User: The target is the 4-oxalocrotonate tautomerase-like domain-containing protein from Bacteria.
Target sequence: MPHIAVKMFPGRTEEQKQEFAAKVVEAAKTILGSSDASLSVSISEVEPAEWDARVYDPEIAANESMLYKRPGYGALAQS
Starting antibody Fv, heavy chain (H:) and light chain (L:), each numbered straight along its sequence: VH: QVQLVQSGAEVKKPGASVKVSCKASGYNFTKHEMNWVRQAPGQGLEWMGLIYAKYDVTNYAQKLQGRVTMTTDTSTSTAYMELRSLRSDDTAVYYCARGASMQGFDYWGQGTLVTVSS VL: DIQMTQSPSSLSASVGDRVTITCKASQNVDEGLGWYQQKPGKAPKRLIYSINYLDSGVPSRFSGSGSGTEFTLTISNLQPEDFATYYCQQALFRPFTFGQGTKLEIK

Backbone model:
């Protein structure tokens, strides 16, 4: 029952978001073995000025041990 | 109101050290990066490094590695930049600047002129 | 290190003109591109962050555009107070790097 929550800056088109969601669903069906009916994808936009408070700090930096791909920017960037 | 107030101008001889302070007010000091940027007379802007108290992170420009130390005193909301083994080409205005991920530097101190002359 | 190259290095313009300054990054910097104005004896002031977001109090005659590696600052209806040096900066990857500056002078 994966739910895939994507957060990004504003500016991508609806077509780009729809295509990205479709590709992510296909990856989940192929790699995780999930049925189409068990998957959900949400895409939300976060203004740049709110990114650190709403995303980086609580979801990326606070969850460092759970990251499967680390950011190349911000406090967790390798020196 | 976010405000960054730096210590006054300094004149140093080659080989000395300088420590510039930057007192922050109007925001939660530990929740933002503090960057240091310098500008030699008539030249562009050069990033020197940053300190981020919340995450206990420091990062220095490779050119300055071994000569620079950046620290904070969170009880006074003050950042410090110390540059050692000064040379004449370290003559510059030194700025502190508050940063956030991918957004650059929204507030700057007034600058501190450091002059290094024999 | 990401090199930021501005063009032109200087330009002359008249009040009321529309001017364009370009900034090229040596690699993709995503949305991590900002623009700064600096007047003699003053600290830089951020005008634009994340490519095209105007800072508070910045007049709407300033605008930013571009993506990836190529970015543009446009100043429409140039005013006397706009004569300054302008810097782009990439703010994605350390070391954070600035363009060499563009001096905008009154004609």
């Amino acid at each position: 029952m994966p739910h895939i929550a994507v957060k990004m800056f504003p500016g991508r088109t609806e077509e780009q978001k729809q295509e990205f969601a479709a590709k992510v669903v296909e990856a989940a069906k192929t790699i995780l073995g999930s049925s189409d009916a068990s998957l959900s994808v949400s895409i939300s936009e976060v203004e740049p000025a709110e990114w650190d408070a709403r995303v980086y700090d609580p979801e990326i930096a606070a969850n460092e041990s759970m990251l499967y791909k680390r950011p190349g920017y911000g406090a967790l960037a390798q020196s | 109101q976010v405000q960054l107030v730096q210590s006054g101008a300094e004149v140093k001889k080659p080989g000395a050290s300088v420590k510039v302070s930057c007192k922050a007010s109007g925001y939660n000091f530990t929740k933002h990066e503090m960057n240091w940027v310098r500008q030699a007379p008539g030249q562009g802007l050069e990033w020197m490094g940053l300190i981020y108290a919340k995450y206990d992170v420091t990062n220095y420009a490779q050119k300055l590695q071994g000569r620079v130390t950046m620290t904070t005193d969170t009880s006074t909301s003050t950042a410090y930049m110390e540059l050692r083994s000064l040379r004449s080409d370290d003559t510059a205005v030194y700025y502190c600047a508050r940063g956030a991920s991918m957004q650059g530097f929204d507030y700057w101190g007034q600058g501190t002129l450091v002059t290094v002359s024999s | 290190d990401i090199q930021m190259t501005q063009s032109p290095s200087s330009l002359s313009a008249s009040v009321g003109d529309r001017v364009t300054i370009t900034c090229k990054a040596s690699q993709n910097v995503d949305e991590g591109l900002g623009w700064y104005q600096q007047k003699p004896g003053k600290a830089p002031k951020r005008l634009i962050y994340s490519i095209n977001y105007l800072d508070s109090g910045v007049p709407s005659r300033f605008s930013g555009s571009g993506s990836g590696t190529e970015f543009t600052l446009t100043i429409s209806n140039l005013q006397p107070e706009d004569f300054a040096t302008y810097y782009c900066q990439q703010a994605l990857f350390r070391p954070f790097t600035f363009g060499q500056g563009t001096k905008l002078e009154i004609k």
Structures and binding verdicts alike are computed here, and no laboratory result stands behind them.
Step 1 makes two swaps in the template, the best design so far: H:V57L in CDR-H2 and H:M102L in CDR-H3. What happens?

Reply: In the template, H:V57 only grazes target A75, while H:M102 rests against target F9. The double swap is a better predicted binder, so both changes are carried forward. H:L57 now sits firmly against A75, and H:L102 keeps the F9 contact. The larger side chain at 57 probably helps by covering more of A75, though the two swaps were not separated.

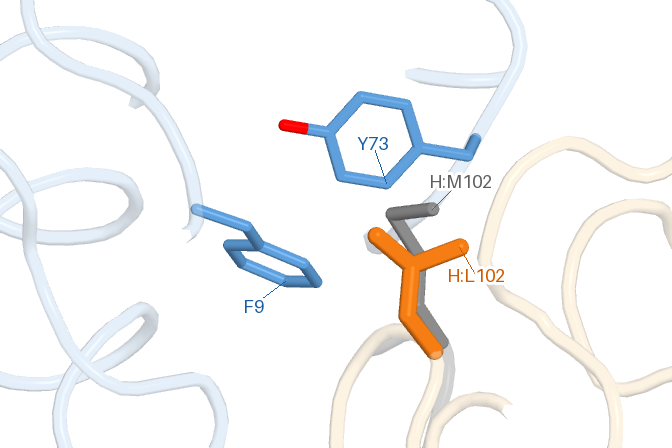
Close-up of H:M102L near target F9 and Y73, with the old side chain in gray, the new one in orange and the target in blue. These views use one predicted model apiece and draw its polar contacts as dashes; the discussion ignores those that don't recur across predictions.

User: Step 2 pairs two CDR-H2 swaps, H:Y52V and H:N59H. What did those residues touch, and how does the pair fare?

Reply: Both contacts are slight: H:Y52 brushes target D57, and H:N59 brushes S79. Computed binding goes down sharply, and the template stays as it was. The model offers no reliable placement for V52 or H59. Such light contacts don't explain so large a drop.

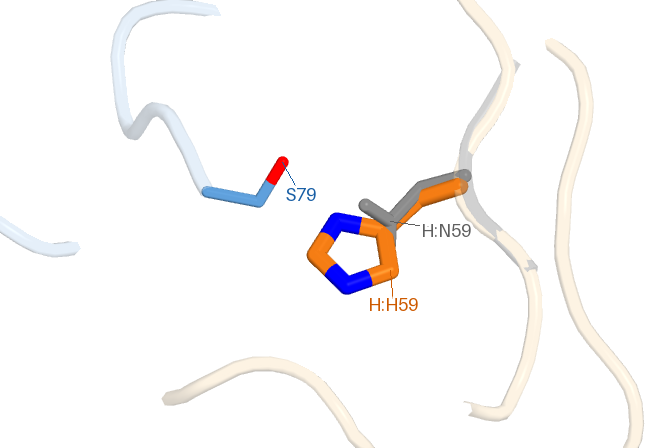
Close-up of H:N59H laid onto the earlier design's pose, with target S79 drawn.

User: Step 3 tries H:Y52R in CDR-H2 with two light-chain swaps, L:Y49L in the framework and L:F93L in CDR-L3. Does the template change?

Reply: H:Y52 makes its light contact with D57, L:Y49 lies against target P48, and L:F93 lies against G72. Together the swaps are predicted to be very harmful, so the template is kept. None of the new side chains gets a dependable position. Losing the aromatic ring of L:Y49 beside P48 may contribute, but the trio can't be untangled.

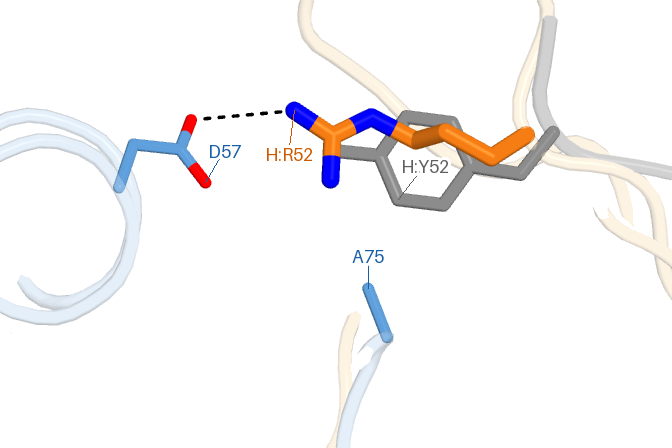
Close-up of H:Y52R, with target D57 and A75 drawn.

User: Step 4 combines H:Y55F in CDR-H2 with L:E31H in CDR-L1. What is at stake there?

Reply: H:Y55 hydrogen-bonds to target D57 and rests against A61 and A75. L:E31 touches F9 and forms a salt bridge with R12. The pair is a far poorer predicted binder, and neither swap is adopted. The model can't settle F55 or H31 at the interface. A likely reason is lost polar pairing: F has no hydroxyl for D57, and H lacks the firm negative charge that suits R12.

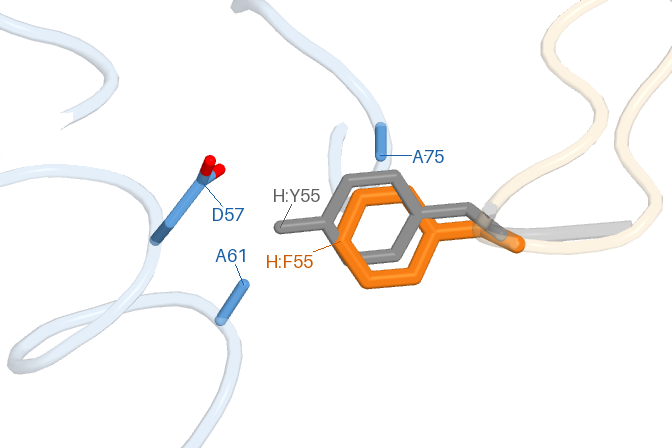
Close-up of H:Y55F, with target D57, A61 and A75 drawn.

User: Step 5 has H:S101W in CDR-H3, L:Y49A in the framework and L:S50V in CDR-L2. How does that go?

Reply: H:S101 makes two hydrogen bonds to target D52, one from its backbone and one from its side chain, and also touches Y73. L:Y49 and L:S50 both lie against P48. Predicted binding is greatly reduced, and the template stands. No new contacts can be read with confidence. W is much larger than S, so crowding at 101 is one plausible cause among three swaps.

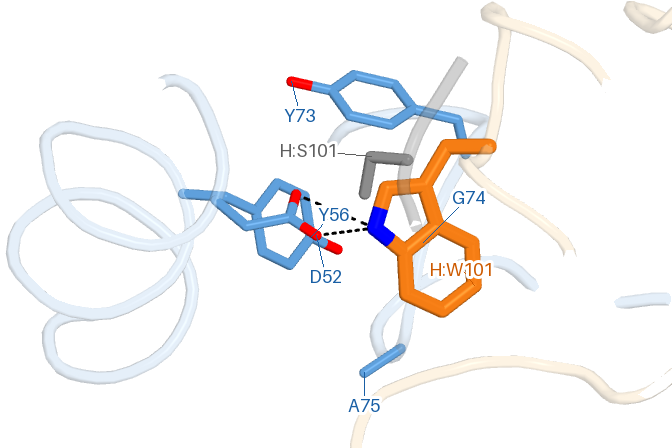
Close-up of H:S101W, with target D52, Y56, Y73, G74 and A75 drawn.

User: Step 6 swaps H:N59T, H:S101I and L:R94E, the last in CDR-L3. What do the predictions say?

Reply: H:N59 grazes S79, and H:S101 has its paired bonds to D52 and its Y73 contact. The side chain of L:R94 hydrogen-bonds to the target backbone at G74 and A77. With all three replaced, computed binding falls a long way, and the template is unchanged. The new residues have no trustworthy pose. I101 has no hydroxyl to replace the side-chain bond to D52, which may be part of the problem.

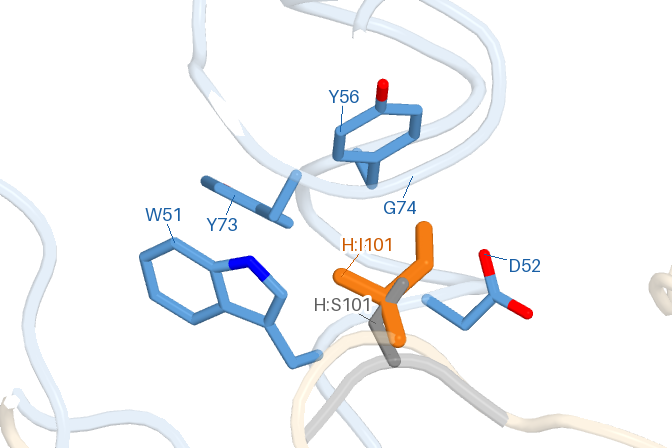
Close-up of H:S101I, with target W51, D52, Y56, Y73 and G74 drawn.

User: Step 7 takes H:K31S in CDR-H1, H:L57V, which undoes an earlier swap, and L:F93I. Is anything gained?

Reply: H:K31 has no lasting target contact, H:L57 rests against A75, and L:F93 rests against G72. Predicted binding is essentially unchanged, so the template keeps its own residues. S31 still touches nothing steadily, while V57 and I93 make only light contact with A75 and G72. L:L92 also loses its hold on Y73, but H:Y52 moves into fuller contact with A75, which may offset some of the losses.

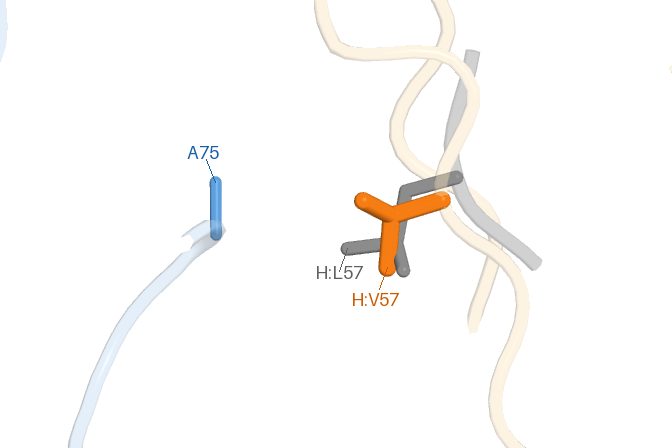
Close-up of H:L57V, with target A75 drawn.

User: Step 8 brings H:Y55F back, now with H:S101A and L:L92M. What follows?

Reply: At stake are H:Y55's bond to D57 and its contacts with A61 and A75, H:S101's bonds to D52, and the contact of H:S101 and L:L92 with Y73. The trio is a much poorer predicted binder, and the template is retained. The modelled interface is too uncertain to assign new contacts. F55 and A101 both lack a hydroxyl, so lost side-chain bonds to the two aspartates are a reasonable suspicion.

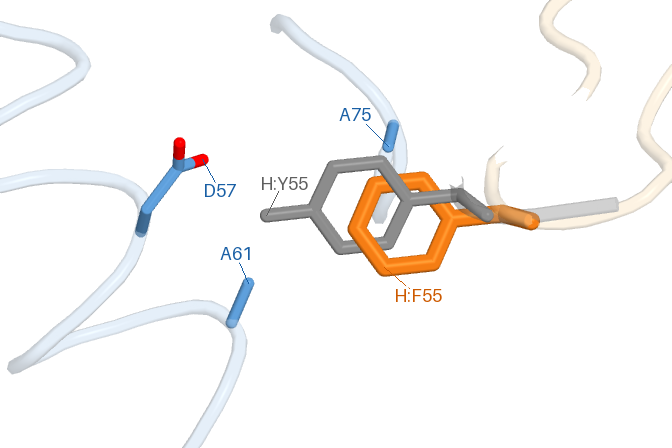
Close-up of H:Y55F, with target D57, A61 and A75 drawn.

User: Step 9 is H:L57G, H:N59L and L:L92A. How does the template compare?

Reply: The template has H:L57 against A75, H:N59 lightly touching S79, and L:L92 against Y73. The swaps are predicted to be strongly harmful, and none is taken up. Where the new residues settle is unclear. G57 has no side chain to cover A75, which may contribute; V57, which keeps some apolar bulk, was harmless in its own set.

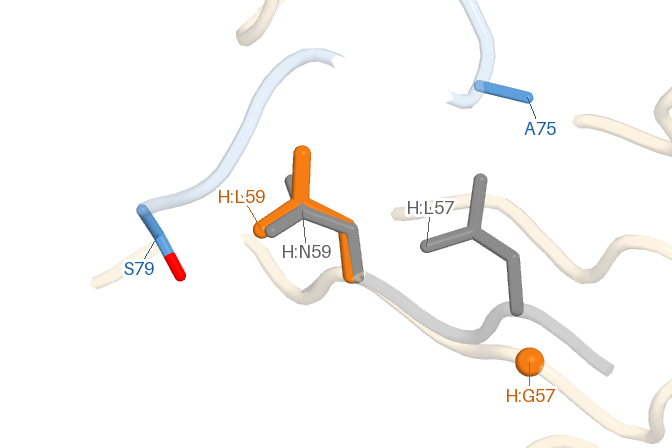
Close-up of H:L57G and H:N59L laid onto the earlier design's pose, with target A75 and S79 drawn.

User: Step 10 stays on the light chain with L:E31D and L:Y49N. Is the charge at 31 enough?

Reply: L:E31 pairs with R12 and touches F9, while L:Y49 covers P48. Computed binding drops heavily, so the template remains. Neither D31 nor N49 is placed with confidence. D keeps the negative charge but is shorter, and N lacks the aromatic ring; either change could matter, and the step can't say which.

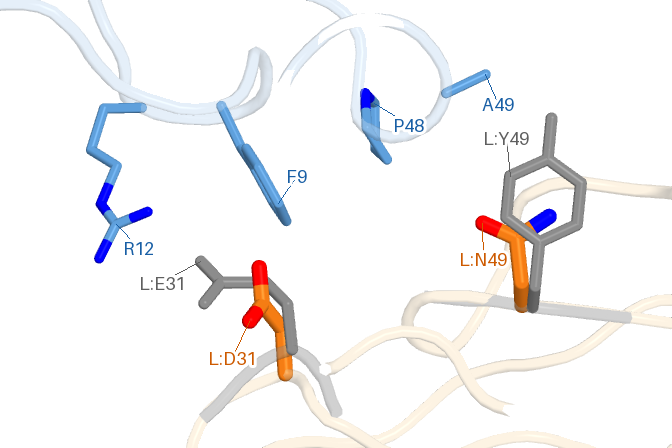
Close-up of L:E31D and L:Y49N laid onto the earlier design's pose, with target F9, R12, P48 and A49 drawn.

User: Step 11 tests H:L57S, H:S101Y and L:S50F. Y keeps a hydroxyl at 101, so what happens?

Reply: The old residues meet A75 (H:L57), D52 and Y73 (H:S101), and P48 (L:S50). This is a far poorer predicted binder, and the template holds. The model finds no convincing arrangement for the replacements. Y101 does keep a hydroxyl, but on a much larger side chain, so size may again be the difficulty, at 101, at L:50 or at both.

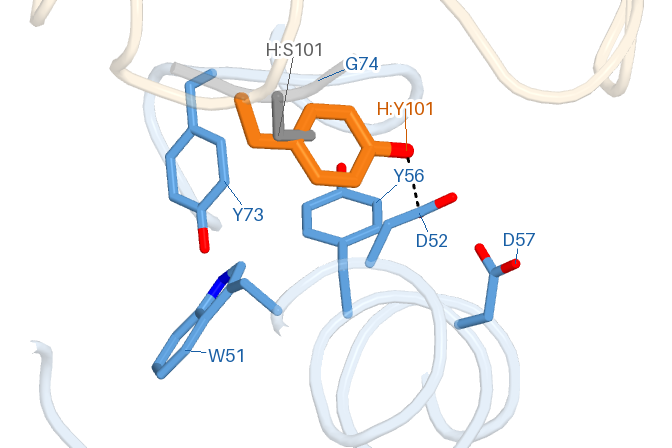
Close-up of H:S101Y, with target W51, D52, Y56, D57, Y73 and G74 drawn.

User: Step 12 joins H:N28T in CDR-H1 to two CDR-H3 swaps, H:S101T and H:Q103I. What do they replace, and with what result?

Reply: H:N28 has no steady contact. H:S101 bonds to D52 and touches Y73, while H:Q103 lies against P48 and its side chain hydrogen-bonds to the backbone of P48 and A49. Predicted binding is improved, and all three swaps join the template. T101 keeps both D52 bonds and the Y73 contact and adds Y56. I103 gives up its hydrogen bonds but stays against P48. Elsewhere, H:L102 now reaches Y73 and L:Y49 reaches A49. T probably suits 101 because it keeps a hydroxyl while adding only a little apolar bulk.

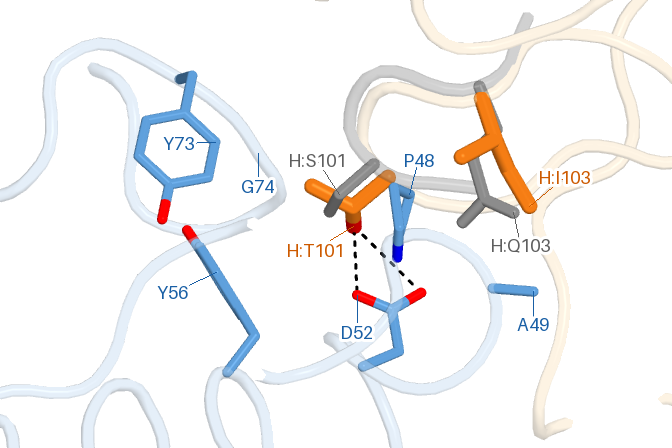
Close-up of H:S101T and H:Q103I, with target P48, A49, D52, Y56, Y73 and G74 drawn.

User: Step 13 changes H:K54G and H:Y55R in CDR-H2, plus L:E31P. What becomes of the charged contacts?

Reply: H:K54 forms a salt bridge with D57, beside H:Y55's hydrogen bond to the same residue, and L:E31 has its salt bridge with R12. The trio is a poorer predicted binder, so the template is kept. G54 touches nothing steadily, R55 merely skims D57 and A75, and P31 retains only F9. H:Y52 gains contact with A75. Losing both salt bridges is the likeliest reason.

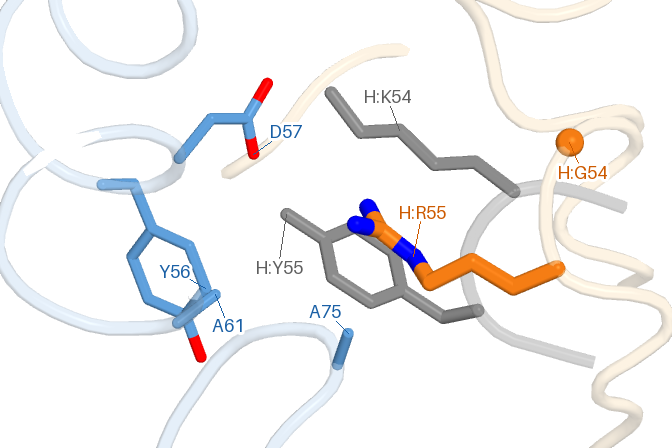
Close-up of H:Y55R and H:K54G, with target Y56, D57, A61 and A75 drawn.

User: Step 14 is H:K31G, L:L92K and L:F93I. What changes?

Reply: H:K31 still has no steady partner, L:L92 lies against Y73, and L:F93 against G72. The set is a better predicted binder, and all three swaps enter the template. Yet the new contacts are lighter: K92 skims Y73 and G74, I93 skims G72, and G31 touches nothing steadily. The contacts don't explain the gain.

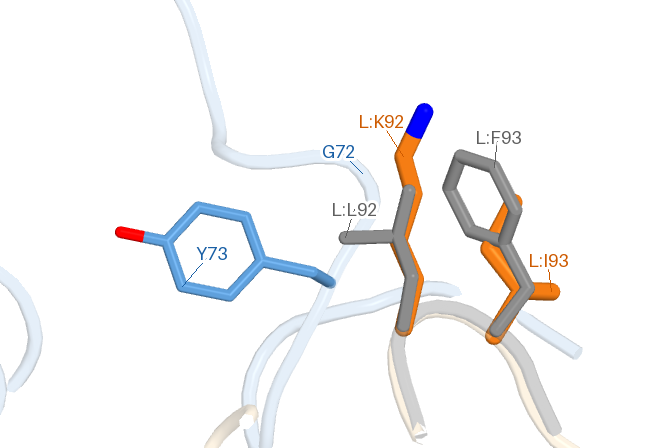
Close-up of L:L92K and L:F93I, with target G72 and Y73 drawn.

User: Step 15 tries H:Y52W, H:L102K and L:R94L. How does it turn out?

Reply: H:Y52 lightly touches D57 and A75, H:L102 sits against F9 and Y73, and L:R94 bonds to the backbone of G74 and A77. Computed binding goes down steeply, and the template is not altered. The new side chains have no dependable pose. Mismatched polarity is a plausible cause: K102 puts a charge where an apolar residue sat, and L94 can't hydrogen-bond through its side chain.

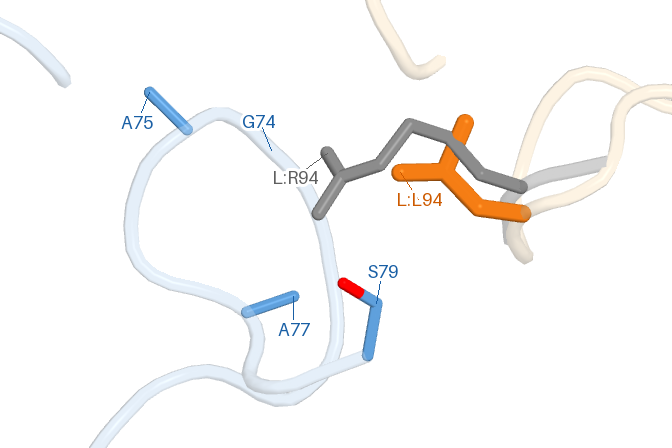
Close-up of L:R94L laid onto the earlier design's pose, with target G74, A75, A77 and S79 drawn.

User: Which design is best overall?

Reply: It is the template from step 14, carrying H:N28T, H:K31G, H:V57L, H:S101T, H:M102L, H:Q103I, L:L92K and L:F93I. It is a far better predicted binder than the start, with moderate confidence in its modelled interface.
Final sequence: VH: QVQLVQSGAEVKKPGASVKVSCKASGYTFTGHEMNWVRQAPGQGLEWMGLIYAKYDLTNYAQKLQGRVTMTTDTSTSTAYMELRSLRSDDTAVYYCARGATLIGFDYWGQGTLVTVSS VL: DIQMTQSPSSLSASVGDRVTITCKASQNVDEGLGWYQQKPGKAPKRLIYSINYLDSGVPSRFSGSGSGTEFTLTISNLQPEDFATYYCQQAKIRPFTFGQGTKLEIK

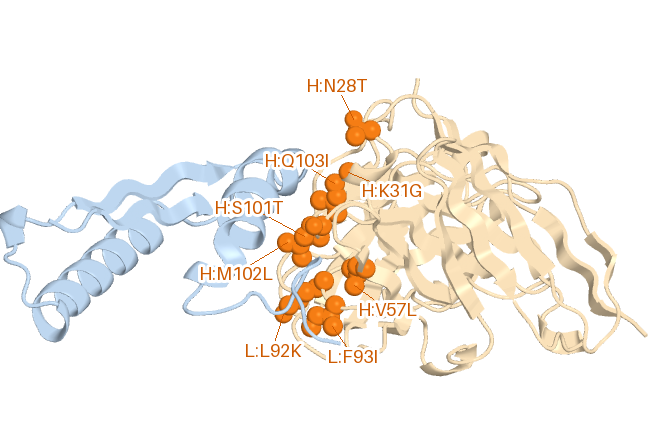
The whole final complex, with the target in pale blue, the binder in pale orange and the side chains that differ from the start as orange spheres.

User: What does this target want from a binder?

Reply: The predictions favor matching its charges first. Target D57 is met by H:K54 and H:Y55, and R12 by L:E31. Every set that altered Y55 or E31 did worse, including those with F55 and D31, though always alongside other swaps.

At H:101, facing D52, they favor a small side chain with a hydroxyl. S and T both serve; sets with A or I, which lack the hydroxyl, or with the bulky W or Y did far worse.

Apolar patches want modest apolar side chains: L at H:102 against F9 and Y73, I at H:103 against P48, and L or V at H:57 near A75. Sets with G or S at 57, or K at 102, did poorly.

On the light chain, Y49, S50 and Y53 cover P48, and Y53 also hydrogen-bonds to E47. The predictions favor keeping Y49 aromatic and S50 small and polar, since no set that changed either did well. They also favor keeping R94, whose side chain bonds to the backbone of G74 and A77.

H:Y52 and H:N59 are best left alone: every set that changed them fell far, for reasons their light contacts in the template didn't show. In the final model, N59 does hydrogen-bond to S79. L:92 and L:93 look more tolerant, since K92 and I93 came in with a gain, but which swap earned it remains open.